The target is an amidohydrolase from Mycobacteriaceae, possibly a single domain of it.

Target sequence: MTVGIGLAGVHVLRGRDEGDSFQQGYELGRRVVHLVEDGTSPQTACETMVWADQIGRGARYSRAEVQARTAGCLEAVSDVTER

Starting nanobody, numbered sequentially along the chain: DVQLVESGGGLVQAGGSLRLSCAASGFTVGSAIMYWGRQAPGKGREWVSGIGPGGSIIAYASSVKGRFTISRDNAKNTLYLQMNNLKPEDTALYYCVKVTNIRDALIYGPDAPDYWGQGTQVTVSS

Modelled complex:
Amino acid sequence: MTVGIGLAGVHVLRGRDEGDSFQQGYELGRRVVHLVEDGTSPQTACETMVWADQIGRGARYSRAEVQARTAGCLEAVSDVTER
Amino acid sequence: DVQLVESGGGLVQAGGSLRLSCAASGFTVGSAIMYWGRQAPGKGREWVSGIGPGGSIIAYASSVKGRFTISRDNAKNTLYLQMNNLKPEDTALYYCVKVTNIRDALIYGPDAPDYWGQGTQVTVSS
């Protein structure tokens, strides 16, 4: 844990947090395929799933983390729907 | 004309159960992104449980998972929160929320500019 930089009011990310965010978003995307197949846009499905993940984790993601998680989710949806 | 009216709160012993209701008007509950939030005196607002459009995406805060169940009745246009095995730490004003913009909810969390009801008080005695 990198505690020396994580002072109050300062948001400090580990060096691979955006990469971890993309991968975690990808895992979420595999769970939303059925919503996309029901006509929900991939963007809406992925944003809703990232929002639900924040609730479950008790987390408040930064804009960059939200963007990376959403991108990972969209990649997963694209990968499944290409088949 | 969005209106949310919560009910079902009260005083209950630890270990007890309550079911909260949120009667909605001005929009269709079944197609909305909605959540239950709570706020204890002197504390910030927190998410309790959320439900996405169509009901397929459901989330629970870790502190309530396994004890609380979110649901909706589209015919009554009503959102519910079944609360079991209540603990003194669950004491709070509970309110239902209609998310207006998912992008704002993602960034601002419970502080996003959404529609809220006035809330219903839940008090759990030890």
């Amino acid at each position: 844990m990198t505690v020396g930089i994580g002072l109050a009011g300062v948001h400090v990310l580990r060096g691979r947090d955006e990469g971890d965010s993309f991968q975690q978003g990808y895992e979420l995307g595999r769970r939303v395929v059925h919503l996309v197949e029901d006509g929900t846009s991939p963007q809406t499905a992925c944003e809703t799933m990232v929002w639900a993940d924040q609730i479950g984790r008790g987390a408040r993601y930064s804009r960059a983390e939200v963007q990376a998680r959403t991108a990972g989710c969209l990649e997963a949806v694209s990968d499944v729907t290409e088949r | 004309d969005v209106q949310l009216v919560e009910s079902g709160g009260g005083l209950v012993q630890a270990g007890g159960s309550l079911r909260l209701s949120c009667a909605a008007s001005g929009f269709t509950v079944g197609s909305a992104i909605m959540y239950w939030g709570r706020q204890a005196p002197g504390k910030g607002r927190e998410w309790v449980s959320g439900i996405g459009p169509g009901g397929s995406i459901i989330a629970y805060a870790s502190s309530v998972k396994g004890r609380f169940t979110i649901s909706r009745d589209n015919a009554k246009n009503t959102l519910y929160l079944q609360m079991n095995n209540l603990k003194p730490e669950d004491t709070a004003l509970y309110y239902c929320v209609k998310v207006t913009n998912i992008r704002d909810a993602l960034i601002y969390g419970p502080d996003a500019p959404d529609y809220w009801g006035q809330g219903t008080q839940v008090t759990v005695s030890s």

All structures and binding effects here are predictions from modelled interfaces, not measurements.

The first mutant is Ser56Asn/Pro110Val, and in silico its affinity improves over the starting design. In CDR2, Asn56 rests against target Leu35 as serine did. In CDR3, Val110 gives up proline's contact with target Arg60, while neighboring Asp111 gains a salt bridge to that arginine; binder Ile102 loses target Thr48. The new charge pair may explain the gain, though neither substitution can be credited alone. This mutant becomes the baseline.

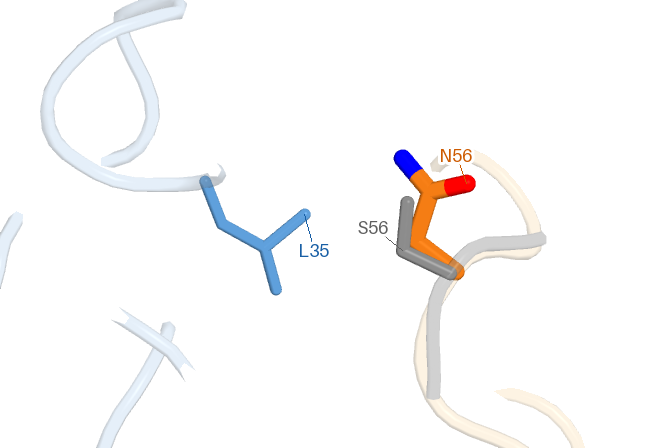
Ser56Asn beside target Leu35, with the old side chain gray, the new one orange and target residues blue. These views use one predicted model apiece and draw its polar contacts as dashes; the text goes by what most predictions agree on, which may be fewer bonds.

With Ile102Leu/Arg103Glu applied in CDR3, binding is presumably maintained. Leu102 keeps isoleucine's contacts with target Glu47 and Trp51, while the charge reversal at 103 removes a salt bridge to Glu47. That bridge appears dispensable, at least alongside Leu102. The baseline stays.

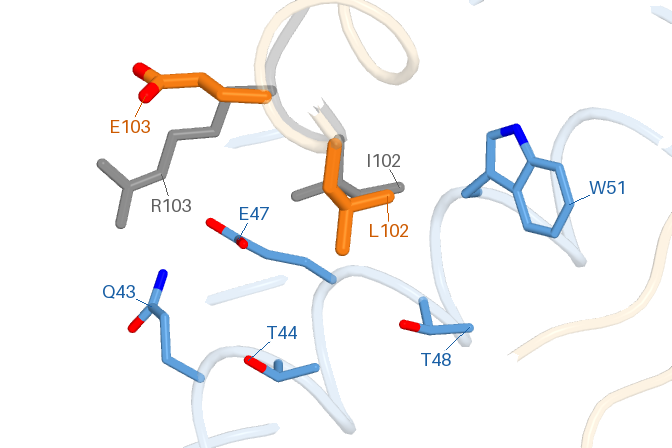
Ile102Leu/Arg103Glu with target Thr44, Glu47, Thr48 and Trp51.

Applied to the baseline, Asn56Ser/Thr100Val is predicted to be binding-neutral. Either residue at 56 touches target Leu35, and neither at CDR3 position 100 holds a steady contact. This hints that the earlier gain owed more to Val110 than to Asn56. Neither substitution is kept.

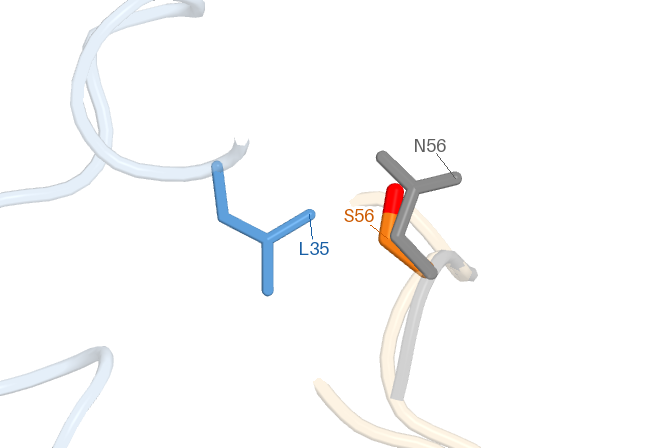
Asn56Ser beside target Leu35.

Introducing Ile107Asp in CDR3 should make binding much weaker. Isoleucine lies against target Arg63 and Val66, whereas aspartate only forms a salt bridge with Arg63. Backbone hydrogen bonds from binder Leu106 to target Gln54 and from binder Tyr108 to target Arg60 also vanish. Nonpolar contact here seems to seat the loop in a way a charge pair cannot, and Ile107 stays.

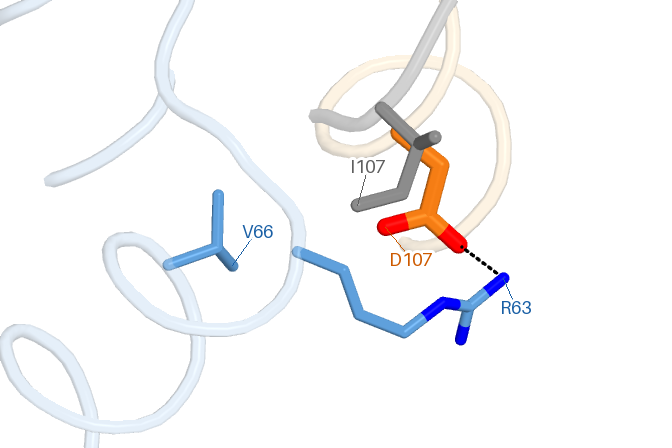
Ile107Asp with target Arg63 and Val66.

The computed affinity of Ile51Phe/Ile57Val, both in CDR2, declines sharply from the baseline. Binder position 51 only grazes target Trp51 either way. Ile57 spans target Leu35, Thr48 and Met49, but the shorter valine reaches only Met49. Despite new contacts elsewhere, binder Leu106 loses its hydrogen bond to Gln54, and Ile107 leaves Arg63 and Val66. An underfilled patch at 57 or crowding by Phe51 could be responsible, and both are dropped.

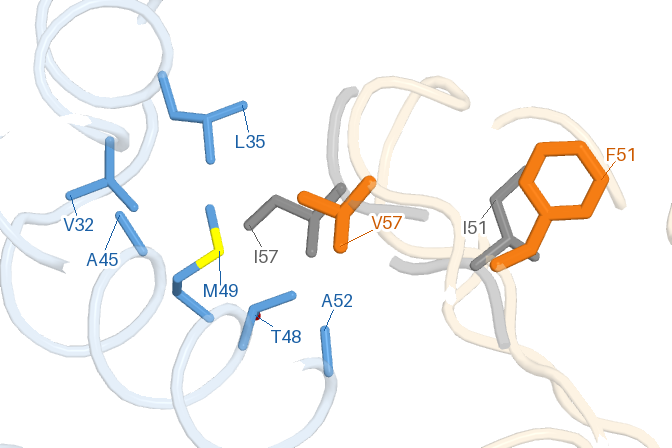
Ile51Phe/Ile57Val with target Leu35, Thr48 and Met49.

With Ile33Arg applied in CDR1, binding is presumably enhanced. Arginine keeps isoleucine's contact with target Trp51 and adds a hydrogen bond to target Thr48. Its long stem can lie along an aromatic ring while its polar tip reaches a hydroxyl, which likely suits this spot. Binder Val99 also gains Trp51, and framework Trp47 gains target Gly58 and Ala59. This mutant is the new baseline.

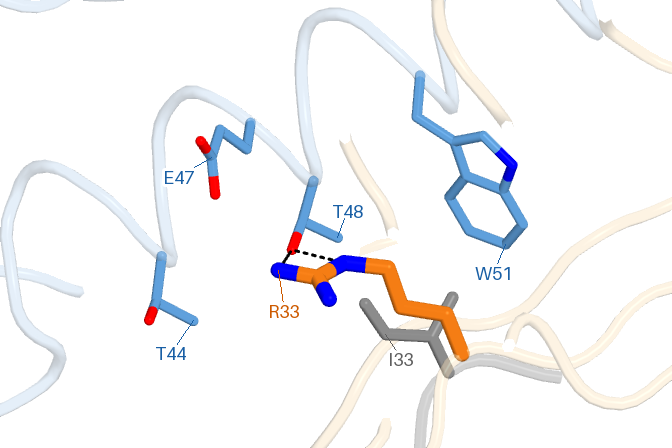
Ile33Arg with target Thr44, Glu47, Thr48 and Trp51.

Ile57Met is predicted to strongly disfavor binding. Isoleucine sits against target Leu35, Thr48 and Met49, but the methionine mutant yields no reliable bound arrangement, so its contacts cannot be read. Both residues are hydrophobic, which suggests that isoleucine's compact, branched shape matters. Ile57 stays.

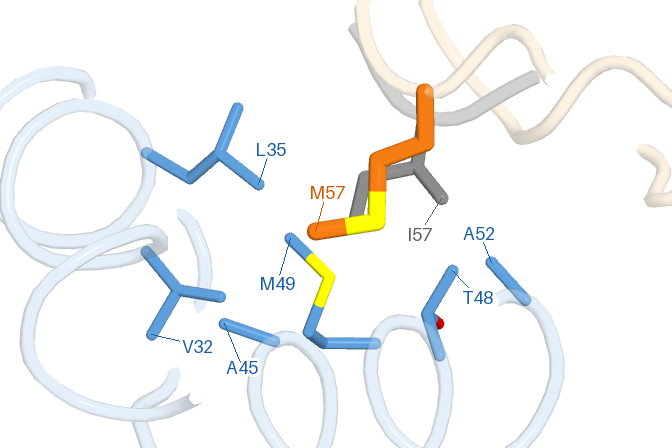
Ile57Met with target Leu35, Thr48 and Met49.

Introducing Asp111Glu should make binding weaker. Glutamate keeps the charge but loses aspartate's salt bridge to target Arg60, and binder Tyr108 loses its backbone hydrogen bond to the same arginine. Binder Arg33 gains some packing with target Thr48. The extra methylene probably misplaces the carboxylate, and Asp111 is retained.

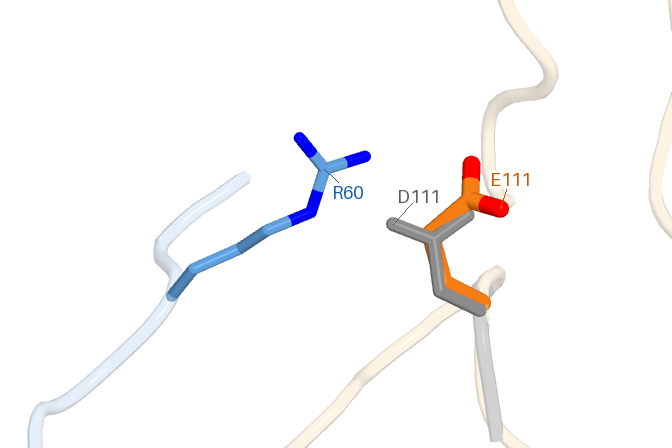
Asp111Glu beside target Arg60.

In silico, the affinity of Asn56Tyr falls far below the baseline. Tyrosine still touches target Leu35, and the only contact lost is the hydrogen bond from binder Tyr108 to target Arg60, over in CDR3. The bulky ring may shift how the binder sits, but the contacts do not fully explain so large a drop. Asn56 stays.

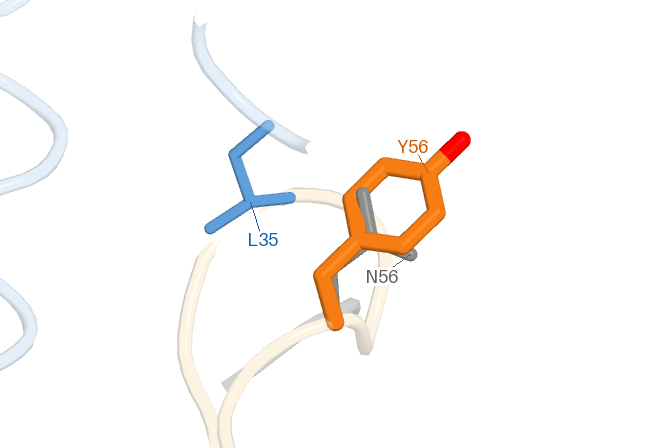
Asn56Tyr beside target Leu35.

With Arg33Tyr/Ala59Gly applied, binding is presumably maintained. Tyr33 reproduces arginine's hydrogen bond to target Thr48 and its contact with Trp51, and also leans on Thr48. In CDR2, Gly59 only brushes target Ala52 and Ile55, which alanine's methyl group engaged. Binder Trp47 loses target Ala59, and binder Val99 loses Trp51. Position 33 appears not to need a positive charge, although the two substitutions could offset each other. The baseline is unchanged.

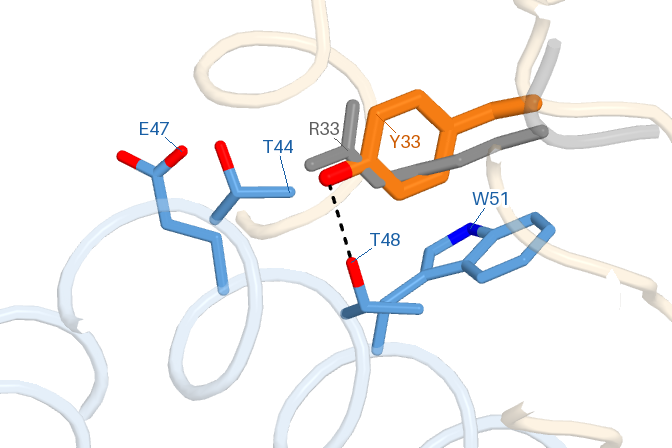
Arg33Tyr with target Thr44, Glu47, Thr48 and Trp51.

Applied to the baseline, Ile57Phe/Gly109Tyr is expected to disfavor binding heavily. Phe57 keeps isoleucine's partners and adds target Ala45. In CDR3, Tyr109 presses against target Gln54 and Arg60, where glycine only skimmed Arg60. Binder Trp47 trades target Gly58 and Ala59 for Trp51. Either ring may be pushing the binder out of register despite the added contacts, and neither is kept.

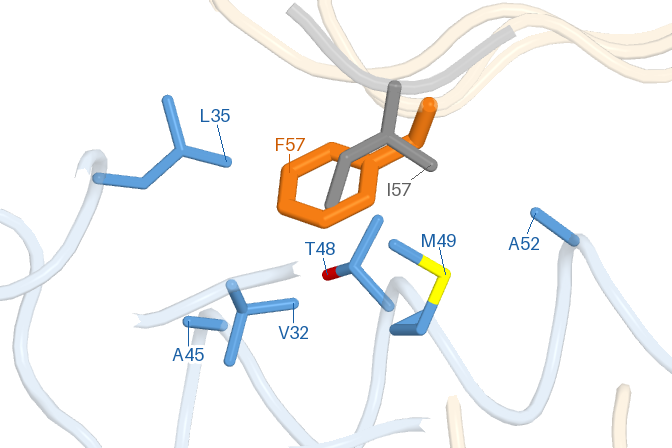
Ile57Phe with target Leu35, Ala45, Thr48 and Met49.

Introducing Leu106His in CDR3 should make binding far weaker. Leucine nestles among target Glu47, Val50, Trp51 and Val66, with its backbone hydrogen-bonded to Gln54; histidine holds no steady contact. Binder Ile102 and Ile107 lose their partners too, although Trp47 gains target Arg60. A polar ring probably fits this largely nonpolar site poorly, so the loop loses its anchor. Leu106 stays.

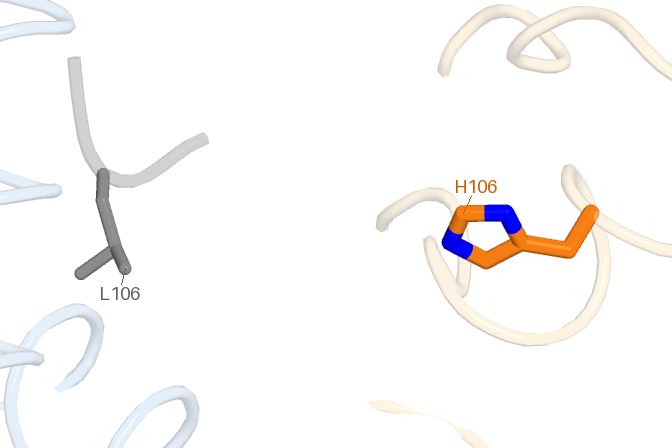
Leu106His, with the old binder laid onto the new pose and no target residue close enough to draw.

The modelled affinity of Ile51Leu/Asn56Val declines steeply from the baseline. Binder position 51 still only grazes target Trp51, and Val56 meets target Leu35 as asparagine did. The contacts do not explain the loss, nor can it be assigned to one substitution. Both are dropped.

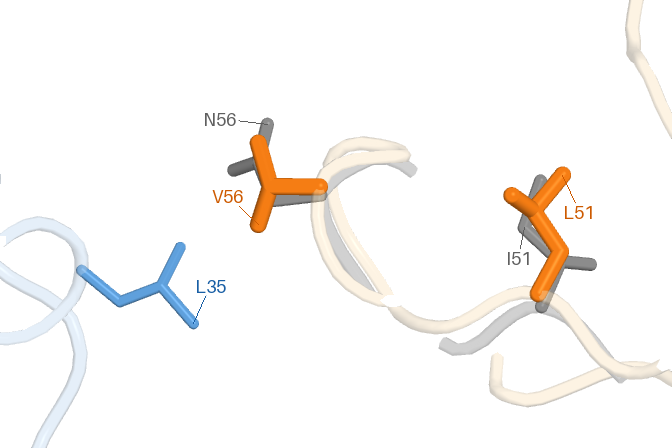
Ile51Leu/Asn56Val with target Leu35.

With Ala105Phe/Ile107Trp applied in CDR3, binding is presumably much reduced. Alanine lightly touches target Trp51 and Gln54, whereas Phe105 settles against Trp51 and Ile55. Trp107 keeps target Arg63 and adds Gln67. Between them, however, binder Leu106 loses its backbone hydrogen bond to Gln54, suggesting that the added bulk displaces the loop. The baseline stands.

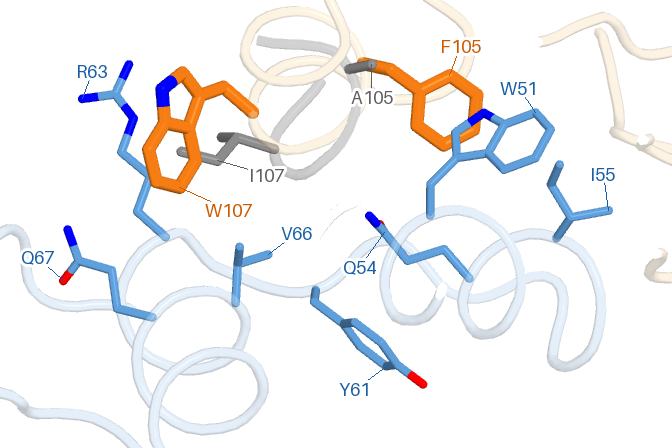
Ala105Phe/Ile107Trp with target Trp51, Gln54, Ile55, Arg63 and Gln67.

Gly50Trp, in CDR2, is predicted to strongly disfavor binding. Binder Gly50 makes only glancing contact with target Trp51 and Ile55, and with tryptophan there the complex cannot be modelled with confidence. There is probably no room for a large side chain so close to the target helix. Glycine is retained.

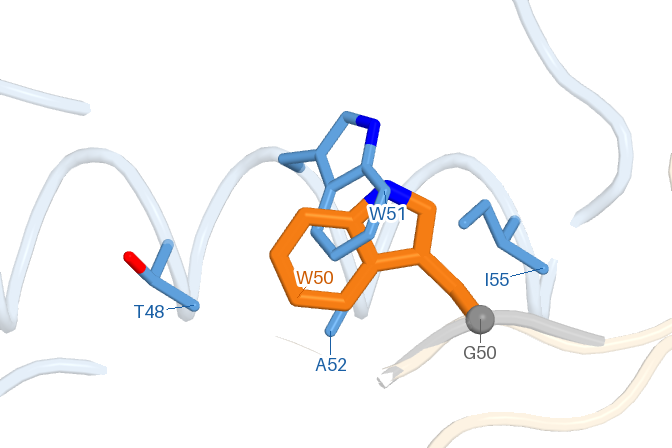
Gly50Trp laid onto the earlier design's pose, with target Thr48, Trp51, Ala52 and Ile55.

Introducing Gly50Lys should make binding much weaker. Glycine's close approach to target Trp51 and Ile55 again gives way to no dependable bound model. Flexible, charged lysine fares like rigid, aromatic tryptophan, which points to lack of space as the likely cause. Gly50 stays.

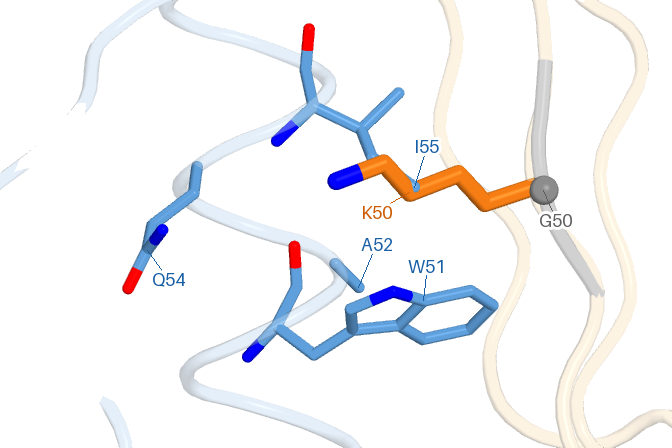
Gly50Lys laid onto the earlier design's pose, with target Trp51, Ala52, Gln54 and Ile55.

The best design overall carries Ile33Arg/Ser56Asn/Pro110Val. It is predicted to bind far better than the starting nanobody, with a confidently modelled interface.

Final sequence: DVQLVESGGGLVQAGGSLRLSCAASGFTVGSARMYWGRQAPGKGREWVSGIGPGGNIIAYASSVKGRFTISRDNAKNTLYLQMNNLKPEDTALYYCVKVTNIRDALIYGVDAPDYWGQGTQVTVSS

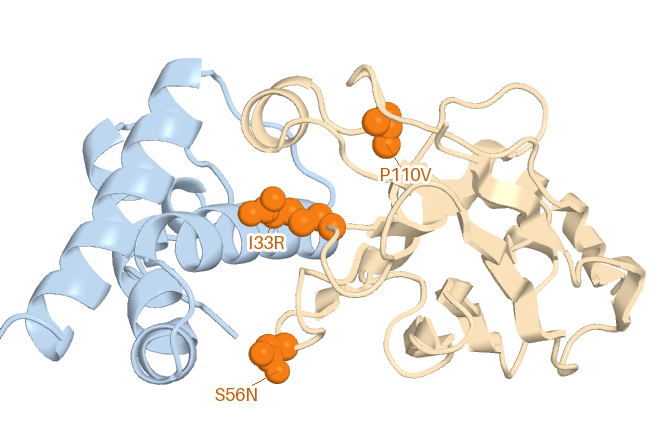
The final complex, with the target pale blue, the binder pale orange and side chains that differ from the start as orange spheres.

The predictions favor a binder that surrounds target Trp51 with closely fitting side chains, here Arg33, Tyr35, Val99, Ile102 and Leu106, while framework Trp47 and binder Ala59 cover target Ile55 and its neighbors. Binder position 33 does best with a residue that both lies against Trp51 and hydrogen-bonds to target Thr48, as arginine and tyrosine do. Aliphatic shape appears to matter at binder Ile57, against target Leu35, Thr48 and Met49, and at Leu106 and Ile107, which likely position the CDR3 backbone for hydrogen bonds to target Gln54 and Arg60. Arg60 also favors a short acidic partner, binder Asp111, whose salt bridge appears in the mutant that introduces Val110.

The predictions favor keeping glycine at binder position 50 and a small polar residue at 56, while 100, 102 and 103 seem more tolerant. They argue against polar replacements at 106 or 107, a longer acid at 111 and, less certainly because the substitutions came in pairs, replacing Ile51 or adding aromatic bulk at 57, 105, 107 or 109. Extra contacts do not appear to help when they come at the cost of the existing fit.